Client: A glutamate on a helix of the target, met by both an arginine and a tyrosine from my nanobody, marks this site. The target is a response regulator receiver protein from Rhodobacterales.

Target sequence: MTQPAGDILVLEDDITLGQLLCNMIRMYRLGDPYLSLSEVDACQMLRERDFKLCFLGLRLRSGVCKRAVAEADARMVPTLLMVDSEGLEELVPPPRRGLVLQMPAREEVIRAAAVTLLEQNAAD

Starting nanobody: QVQLVESGGGLVQAGGSLRLSCAASGFTLSGGRNAWYRQAPGKEREWVAAISKGNDSTKYADSVKGRFTISRDNAKNTVYLQMNSLKPEDTAVYYCYVLLVIAYWGQGTQVTVSA

Co-folded model of the target and the binder:
Amino acid sequence: MTQPAGDILVLEDDITLGQLLCNMIRMYRLGDPYLSLSEVDACQMLRERDFKLCFLGLRLRSGVCKRAVAEADARMVPTLLMVDSEGLEELVPPPRRGLVLQMPAREEVIRAAAVTLLEQNAAD
Amino acid sequence: QVQLVESGGGLVQAGGSLRLSCAASGFTLSGGRNAWYRQAPGKEREWVAAISKGNDSTKYADSVKGRFTISRDNAKNTVYLQMNSLKPEDTAVYYCYVLLVIAYWGQGTQVTVSA
């Protein structure tokens, strides 16, 4: 059985963090990363591509990404929801296939969460 | 091993009260943000109340404000939800939630409020 190429979306407007996450994804061969710096771009990518996982920054400088969370969840994309200490996750329904991760976090913790989501959802 | 176990759910008449408990093992609750969520049949899981890492700050959904109180007993490593003036609309499975580095969920406890 051949598994499809695995695209992974990263929504994060901190370019340094976004690129570090993409480098982690490549380094550990988790999949092919796509970086979005805005909610609008992330929603468009979710509509145009099949992602096996997404990393969603909940709060960007432009606001809380309610639509990106809803778009990923509607498409059943496993979601690692990245929140800060302000705890705005109450503004969105929890992803049905997801984990909530408080940032900042060590790379090994982020990777472990991503692997957990990939493994829990591989049958899909 | 991280574990959250809810208890205290059950059947209660409208206007009544229940206290839910969420006992934690494998980690210390005060190190994270604690919350209660609920899920009614056919609806998405929704946030109800939260308490910050200290006991200084609590937040509530508008639908429960003034009726529900979240609290934490650090000595017992337990978070509570005191639910007063219960309404049929409060019928749901209630889930304990803690955010440390990652979020953990309990299995849920059923609350049923009859008219």

Consultant: That is the target's Glu89, numbering sequentially along each chain rather than by an antibody scheme. All structures and binding effects here are a model's presumably reasonable guesses, not measurements. The binder's Arg33 and Tyr97 meet Glu89, while its Lys59 and Trp47 meet the neighboring Glu90. CDR3 pairs backbone to backbone with a target strand at Val100 and Gln102, and framework residues rest against the target's Pro93 and Pro94.

Client: Is mutating the binder's Ile102 to Ser, in CDR3, deleterious to binding?

Consultant: Yes, it is predicted to be severely deleterious. Ile102 only grazes the target's Val100 and Leu101, yet the mutant cannot be placed reliably on the target. Such light contacts do not explain so large a loss.

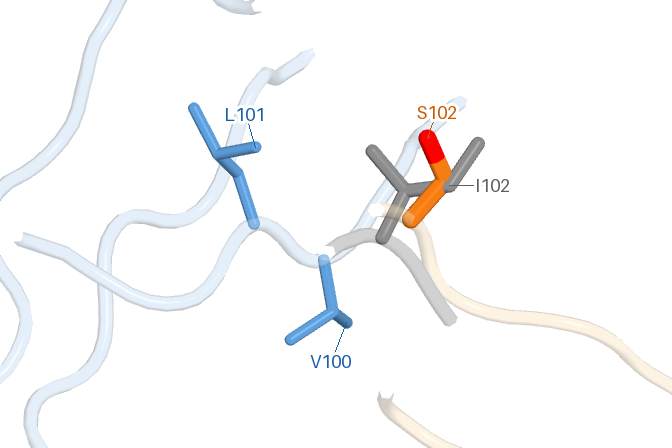
Ile102 to Ser, overlaid on the earlier pose, with the old side chain gray, the new one orange and target Val100 and Leu101 blue. Dashes in these pictures mark polar contacts in a single prediction; the text follows the consensus of the predictions, so the two can differ.

Client: Is the effect of Ile102 to Thr on affinity positive, negative, or null?

Consultant: Negative in the prediction, though less so than serine. Threonine brushes target Val100 and Leu101 just as isoleucine does. Its branched side chain may preserve some of the loop shape or nonpolar surface that serine gives up.

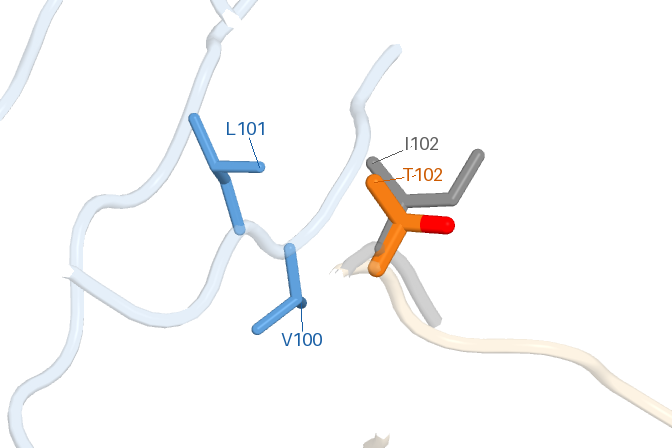
Ile102 to Thr, beside target Val100 and Leu101.

Client: How would Arg33 to Met, in CDR1, change the binder's engagement with the target?

Consultant: It is expected to weaken engagement greatly. Arginine lies against target Gly87 and forms a salt bridge with Glu89. Methionine is long but uncharged, and no dependable pose emerges, which suggests that the charge matters.

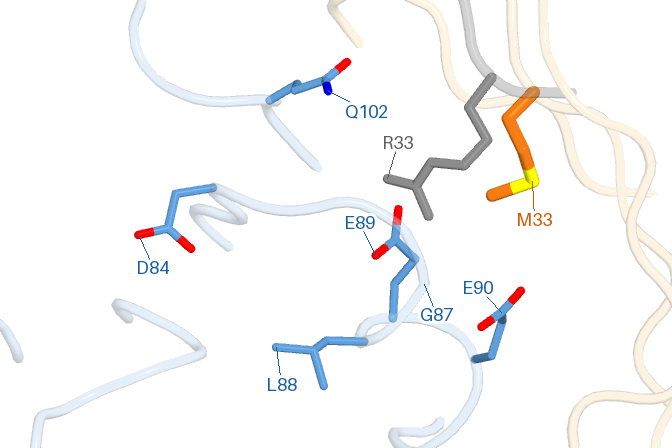
Arg33 to Met, near target Gly87, Glu89 and Glu90.

Client: Does Arg33 to His harm binding?

Consultant: Yes, the predicted harm is large. Histidine hydrogen-bonds to target Glu86 and Glu90 and touches Glu86 and Gly87, while binder Lys53 gains a backbone hydrogen bond with Glu86. These contacts apparently cannot replace arginine's salt bridge, histidine being shorter and mostly neutral.

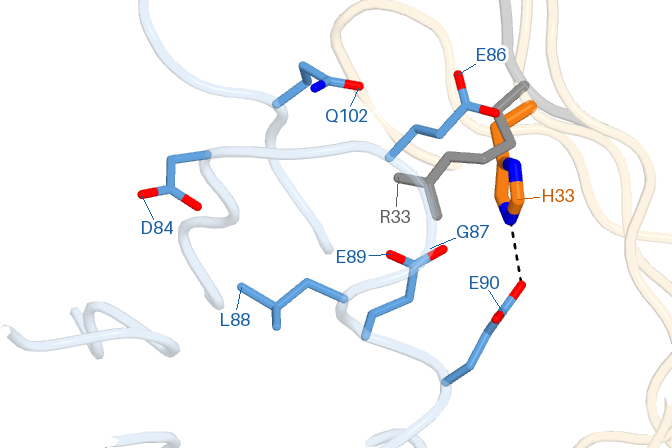
Arg33 to His, among target Glu86, Gly87, Glu89 and Glu90.

Client: Is Arg33 to Gln positive, negative, or null for affinity?

Consultant: Strongly negative, as modelled. The pose that joins arginine to target Glu89 gives way to an uncertain one. Glutamine can donate hydrogen bonds, but polarity alone seems insufficient at this acidic patch.

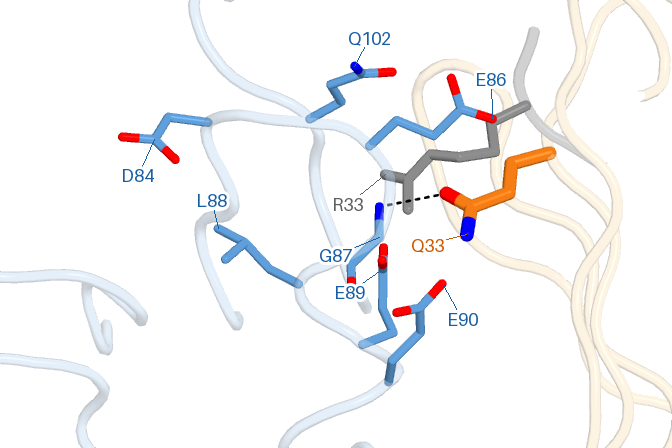
Arg33 to Gln, with target Glu86, Gly87, Glu89 and Glu90.

Client: What would Leu99 to Ala, in the binder's CDR3, do to engagement?

Consultant: It sharply weakens predicted engagement. Leucine nestles against target Val100 and Gln102, whereas the mutant has no trustworthy placement. A lone methyl group probably leaves that part of the strand uncovered.

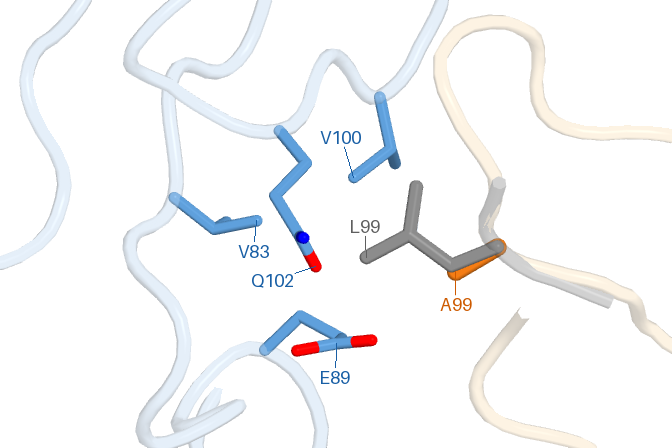
Binder Leu99 to Ala, overlaid on the earlier pose, with target Val83, Glu89, Val100 and Gln102.

Client: Is Ala103 to Ile, also in CDR3, deleterious?

Consultant: Yes, markedly so in the model. Alanine sits against target Val100, and their backbones share a hydrogen bond. Isoleucine yields no convincing complex, perhaps because its branched bulk hinders that close approach.

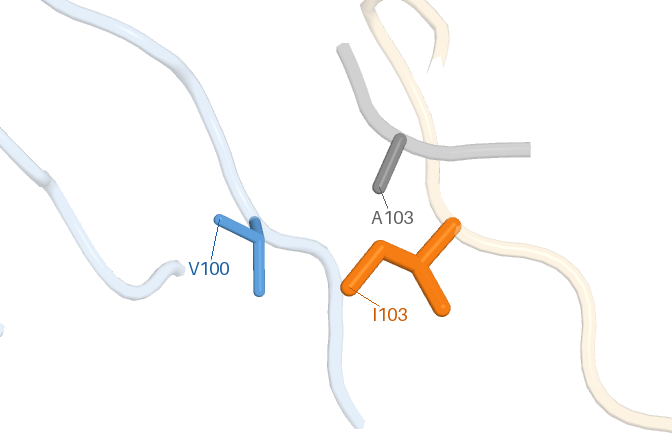
Ala103 to Ile, next to target Val100.

Client: Is the effect of Ala103 to Arg positive, negative, or null?

Consultant: The computed effect is strongly negative. In place of alanine's close pairing with target Val100, there is no reliable pose. A long, charged side chain seems a poor match for this largely hydrophobic stretch.

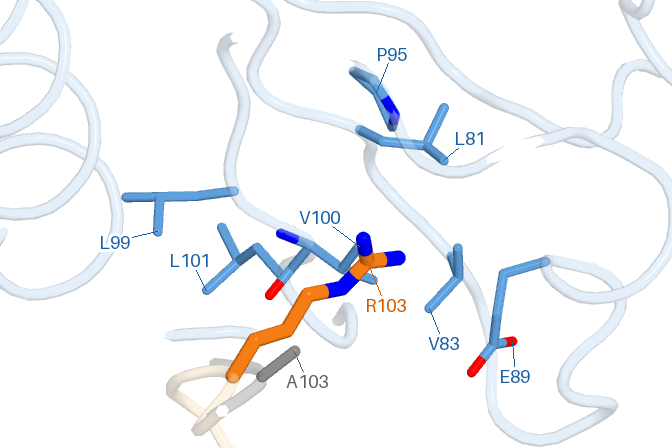
Ala103 to Arg, overlaid on the earlier pose, near target Glu89, Leu99, Val100 and Leu101.

Client: How would Lys59 to Met, in CDR2, change engagement?

Consultant: It is predicted to weaken it greatly. Lysine forms a salt bridge with target Glu90, and the mutant's position is left unresolved. Since methionine is similar in size, the missing charge is the likely cause.

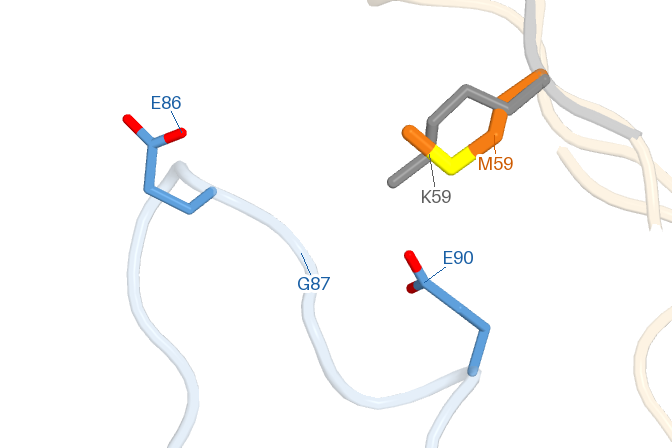
Lys59 to Met, overlaid on the earlier pose, with target Glu86, Gly87 and Glu90.

Client: Is changing the binder's Arg33 to Glu deleterious?

Consultant: Yes, a heavy loss is expected. The positive partner of target Glu89 becomes negative, and no credible pose remains. Repulsion is plausible, although the neutral replacements suggest that losing the positive charge is enough.

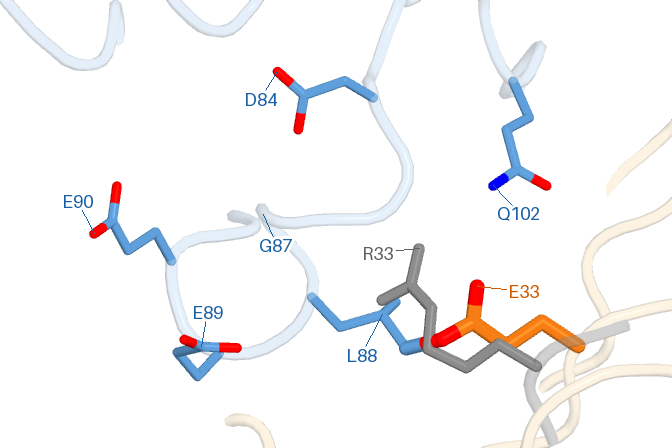
Arg33 to Glu, near target Asp84, Gly87, Glu89 and Glu90.

Client: Is Tyr97 to Asn, in CDR3, positive, negative, or null for affinity?

Consultant: Very negative, by prediction, so the starting nanobody remains the working design. Tyrosine both leans on target Glu89 and hydrogen-bonds to it. Asparagine is probably too short to do the same, and the mutant finds no clear placement.

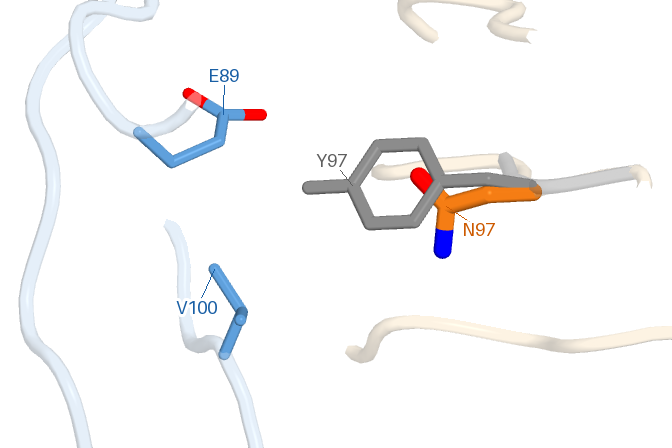
Tyr97 to Asn, overlaid on the earlier pose, with target Glu89 and Val100.

Client: How would Val101 to Asp, in CDR3, change engagement?

Consultant: It greatly strengthens predicted engagement, and this mutant becomes the working design. Aspartate keeps valine's backbone hydrogen bond with target Gln102. Elsewhere, binder Arg33 trades its salt bridge with target Glu89 for one with Glu86, against which it also rests, and binder Lys53 gains a backbone hydrogen bond with Glu86. The nanobody may settle differently on the acidic patch, but the unchanged local contact does not explain why.

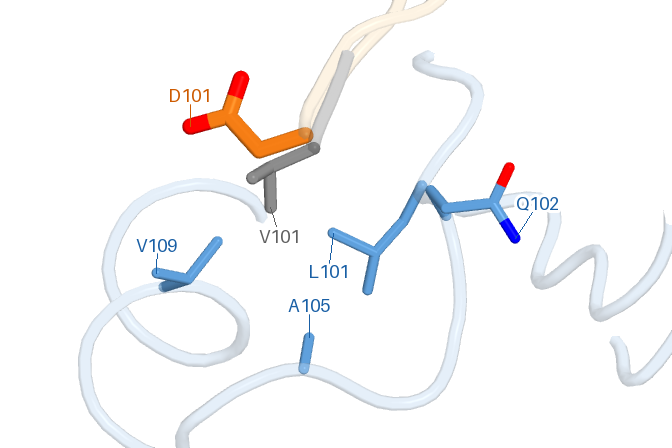
Val101 to Asp, near target Leu101, Gln102, Ala105 and Val109.

Client: With Asp101 in place, is the binder's Ala103 to Ser deleterious?

Consultant: No, it is predicted to be advantageous, and it joins Asp101 in the working design. Serine retains alanine's packing and backbone pairing with target Val100, and its hydroxyl adds a hydrogen bond to that residue's backbone. It seems to gain a polar contact for very little bulk.

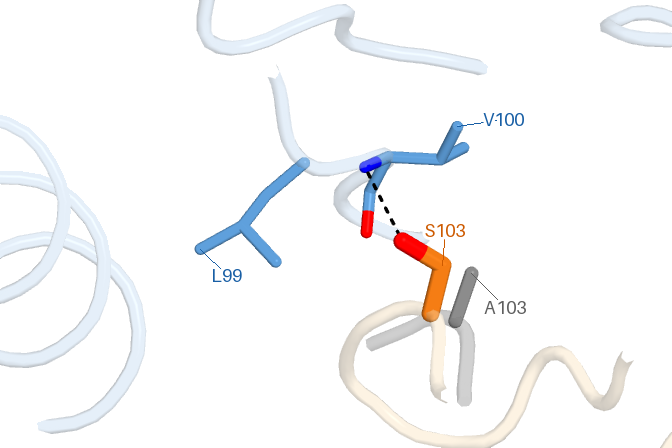
Ala103 to Ser, beside target Leu99 and Val100.

Client: Is the effect of Ser103 to Ile positive, negative, or null?

Consultant: Strongly negative in the model. Isoleucine cannot make serine's side-chain hydrogen bond to target Val100, and again it gives no dependable pose. It also loses to alanine, so shape probably matters too.

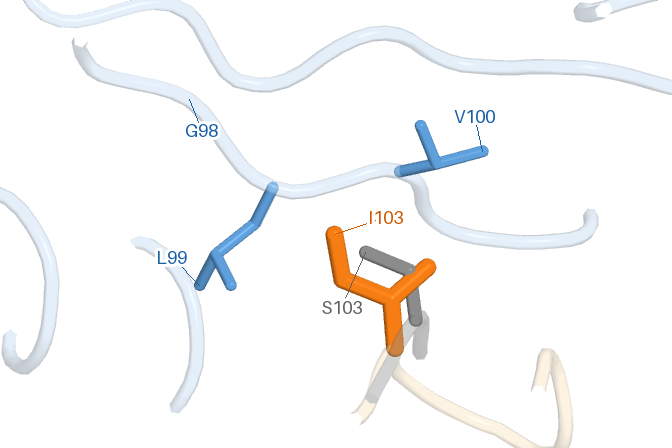
Ser103 to Ile, with target Gly98, Leu99 and Val100.

Client: What would Ser103 to Met do to engagement?

Consultant: It is expected to weaken it severely. The hydroxyl that bonds to target Val100 is gone, and the complex becomes uncertain. Methionine is unbranched, so branching is unlikely to be the only difficulty here.

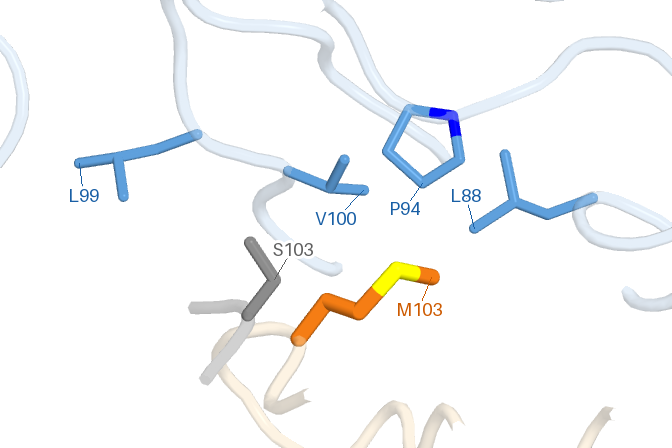
Ser103 to Met, near target Leu88, Pro94, Leu99 and Val100.

Client: Is Ser103 to Asn deleterious to binding?

Consultant: No, it is predicted to be about neutral, and the working design keeps serine. Asparagine reproduces the packing on target Val100, the backbone pairing and the side-chain hydrogen bond. A somewhat larger residue seems acceptable if it supplies that bond.

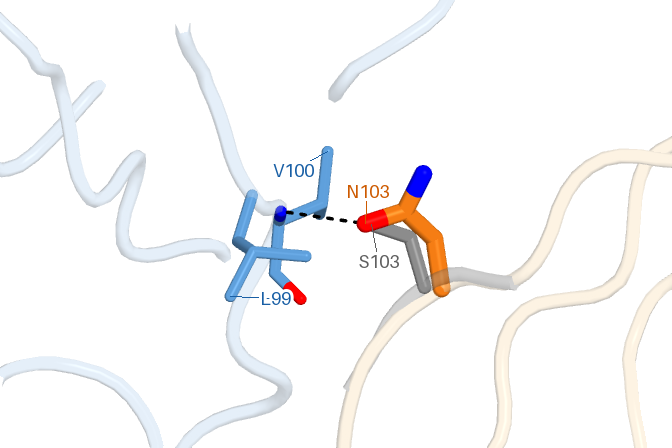
Ser103 to Asn, beside target Leu99 and Val100.

Client: Is Ser103 to Val positive, negative, or null for affinity?

Consultant: Strongly negative, as computed. Valine keeps the backbone pairing and touches target Leu99 as well as Val100, while binder Ile102 gains contact with target Leu99 and Ala113. The extra packing apparently cannot offset replacing a hydrogen-bonding hydroxyl with nonpolar bulk.

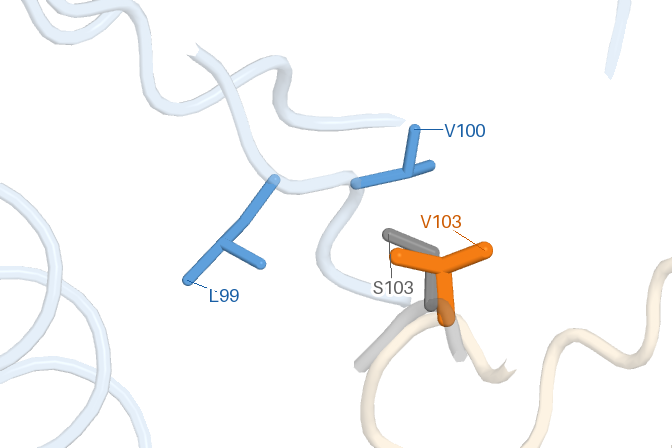
Ser103 to Val, beside target Leu99 and Val100.

Client: How would Tyr97 to Trp change the binder's engagement?

Consultant: It greatly weakens modelled engagement. Tryptophan rests on target Val100 and gives up tyrosine's hydrogen bond and packing with Glu89, while binder Arg33 loses touch with target Gly87. Together with the asparagine mutant, this suggests a need for both tyrosine's reach and its hydroxyl.

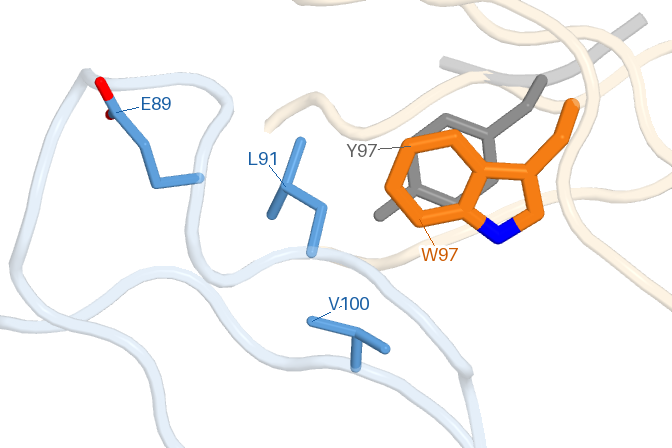
Tyr97 to Trp, with target Glu89, Leu91 and Val100.

Client: Which design comes out best overall?

Consultant: The one carrying Val101 to Asp and Ala103 to Ser. It is predicted to bind far better than the starting nanobody, and its interface is modelled with confidence.

Final sequence: QVQLVESGGGLVQAGGSLRLSCAASGFTLSGGRNAWYRQAPGKEREWVAAISKGNDSTKYADSVKGRFTISRDNAKNTVYLQMNSLKPEDTAVYYCYVLLDISYWGQGTQVTVSA

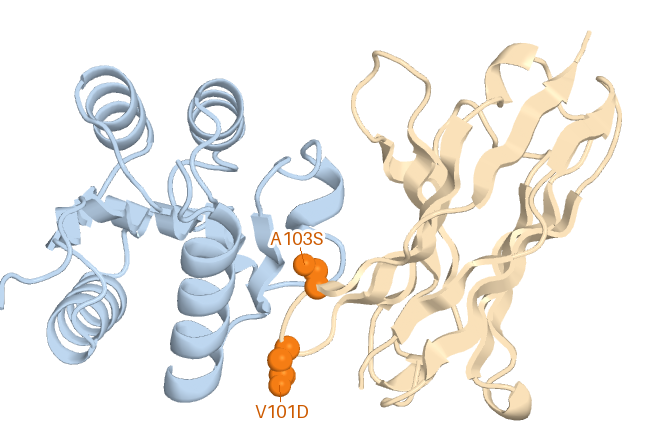
The final complex, with the target pale blue, the binder pale orange and the changed side chains, Asp101 and Ser103, as orange spheres.

Client: So what does this target want from a binder?

Consultant: The predictions favor positive charge facing its glutamates. In the final design, binder Arg33 forms salt bridges with target Glu86 and Glu90, binder Lys59 also pairs with Glu90, and binder Tyr97 hydrogen-bonds to Glu89. The framework's Tyr37, Glu44 and Trp105 cover the target's Pro93 and Pro94, though no mutant tests their importance.

They also favor a CDR3 that pairs with the target strand at Val100 and Gln102. On the binder, that means leucine at 99 for packing, aspartate over valine at 101, isoleucine over serine or threonine at 102, and a compact hydrogen-bonding residue, serine or asparagine, at 103. They argue against removing the charge at 33 or 59, replacing Tyr97, shrinking the binder's Leu99, or putting a long or branched hydrophobic side chain, or arginine, at 103, even where it adds contacts.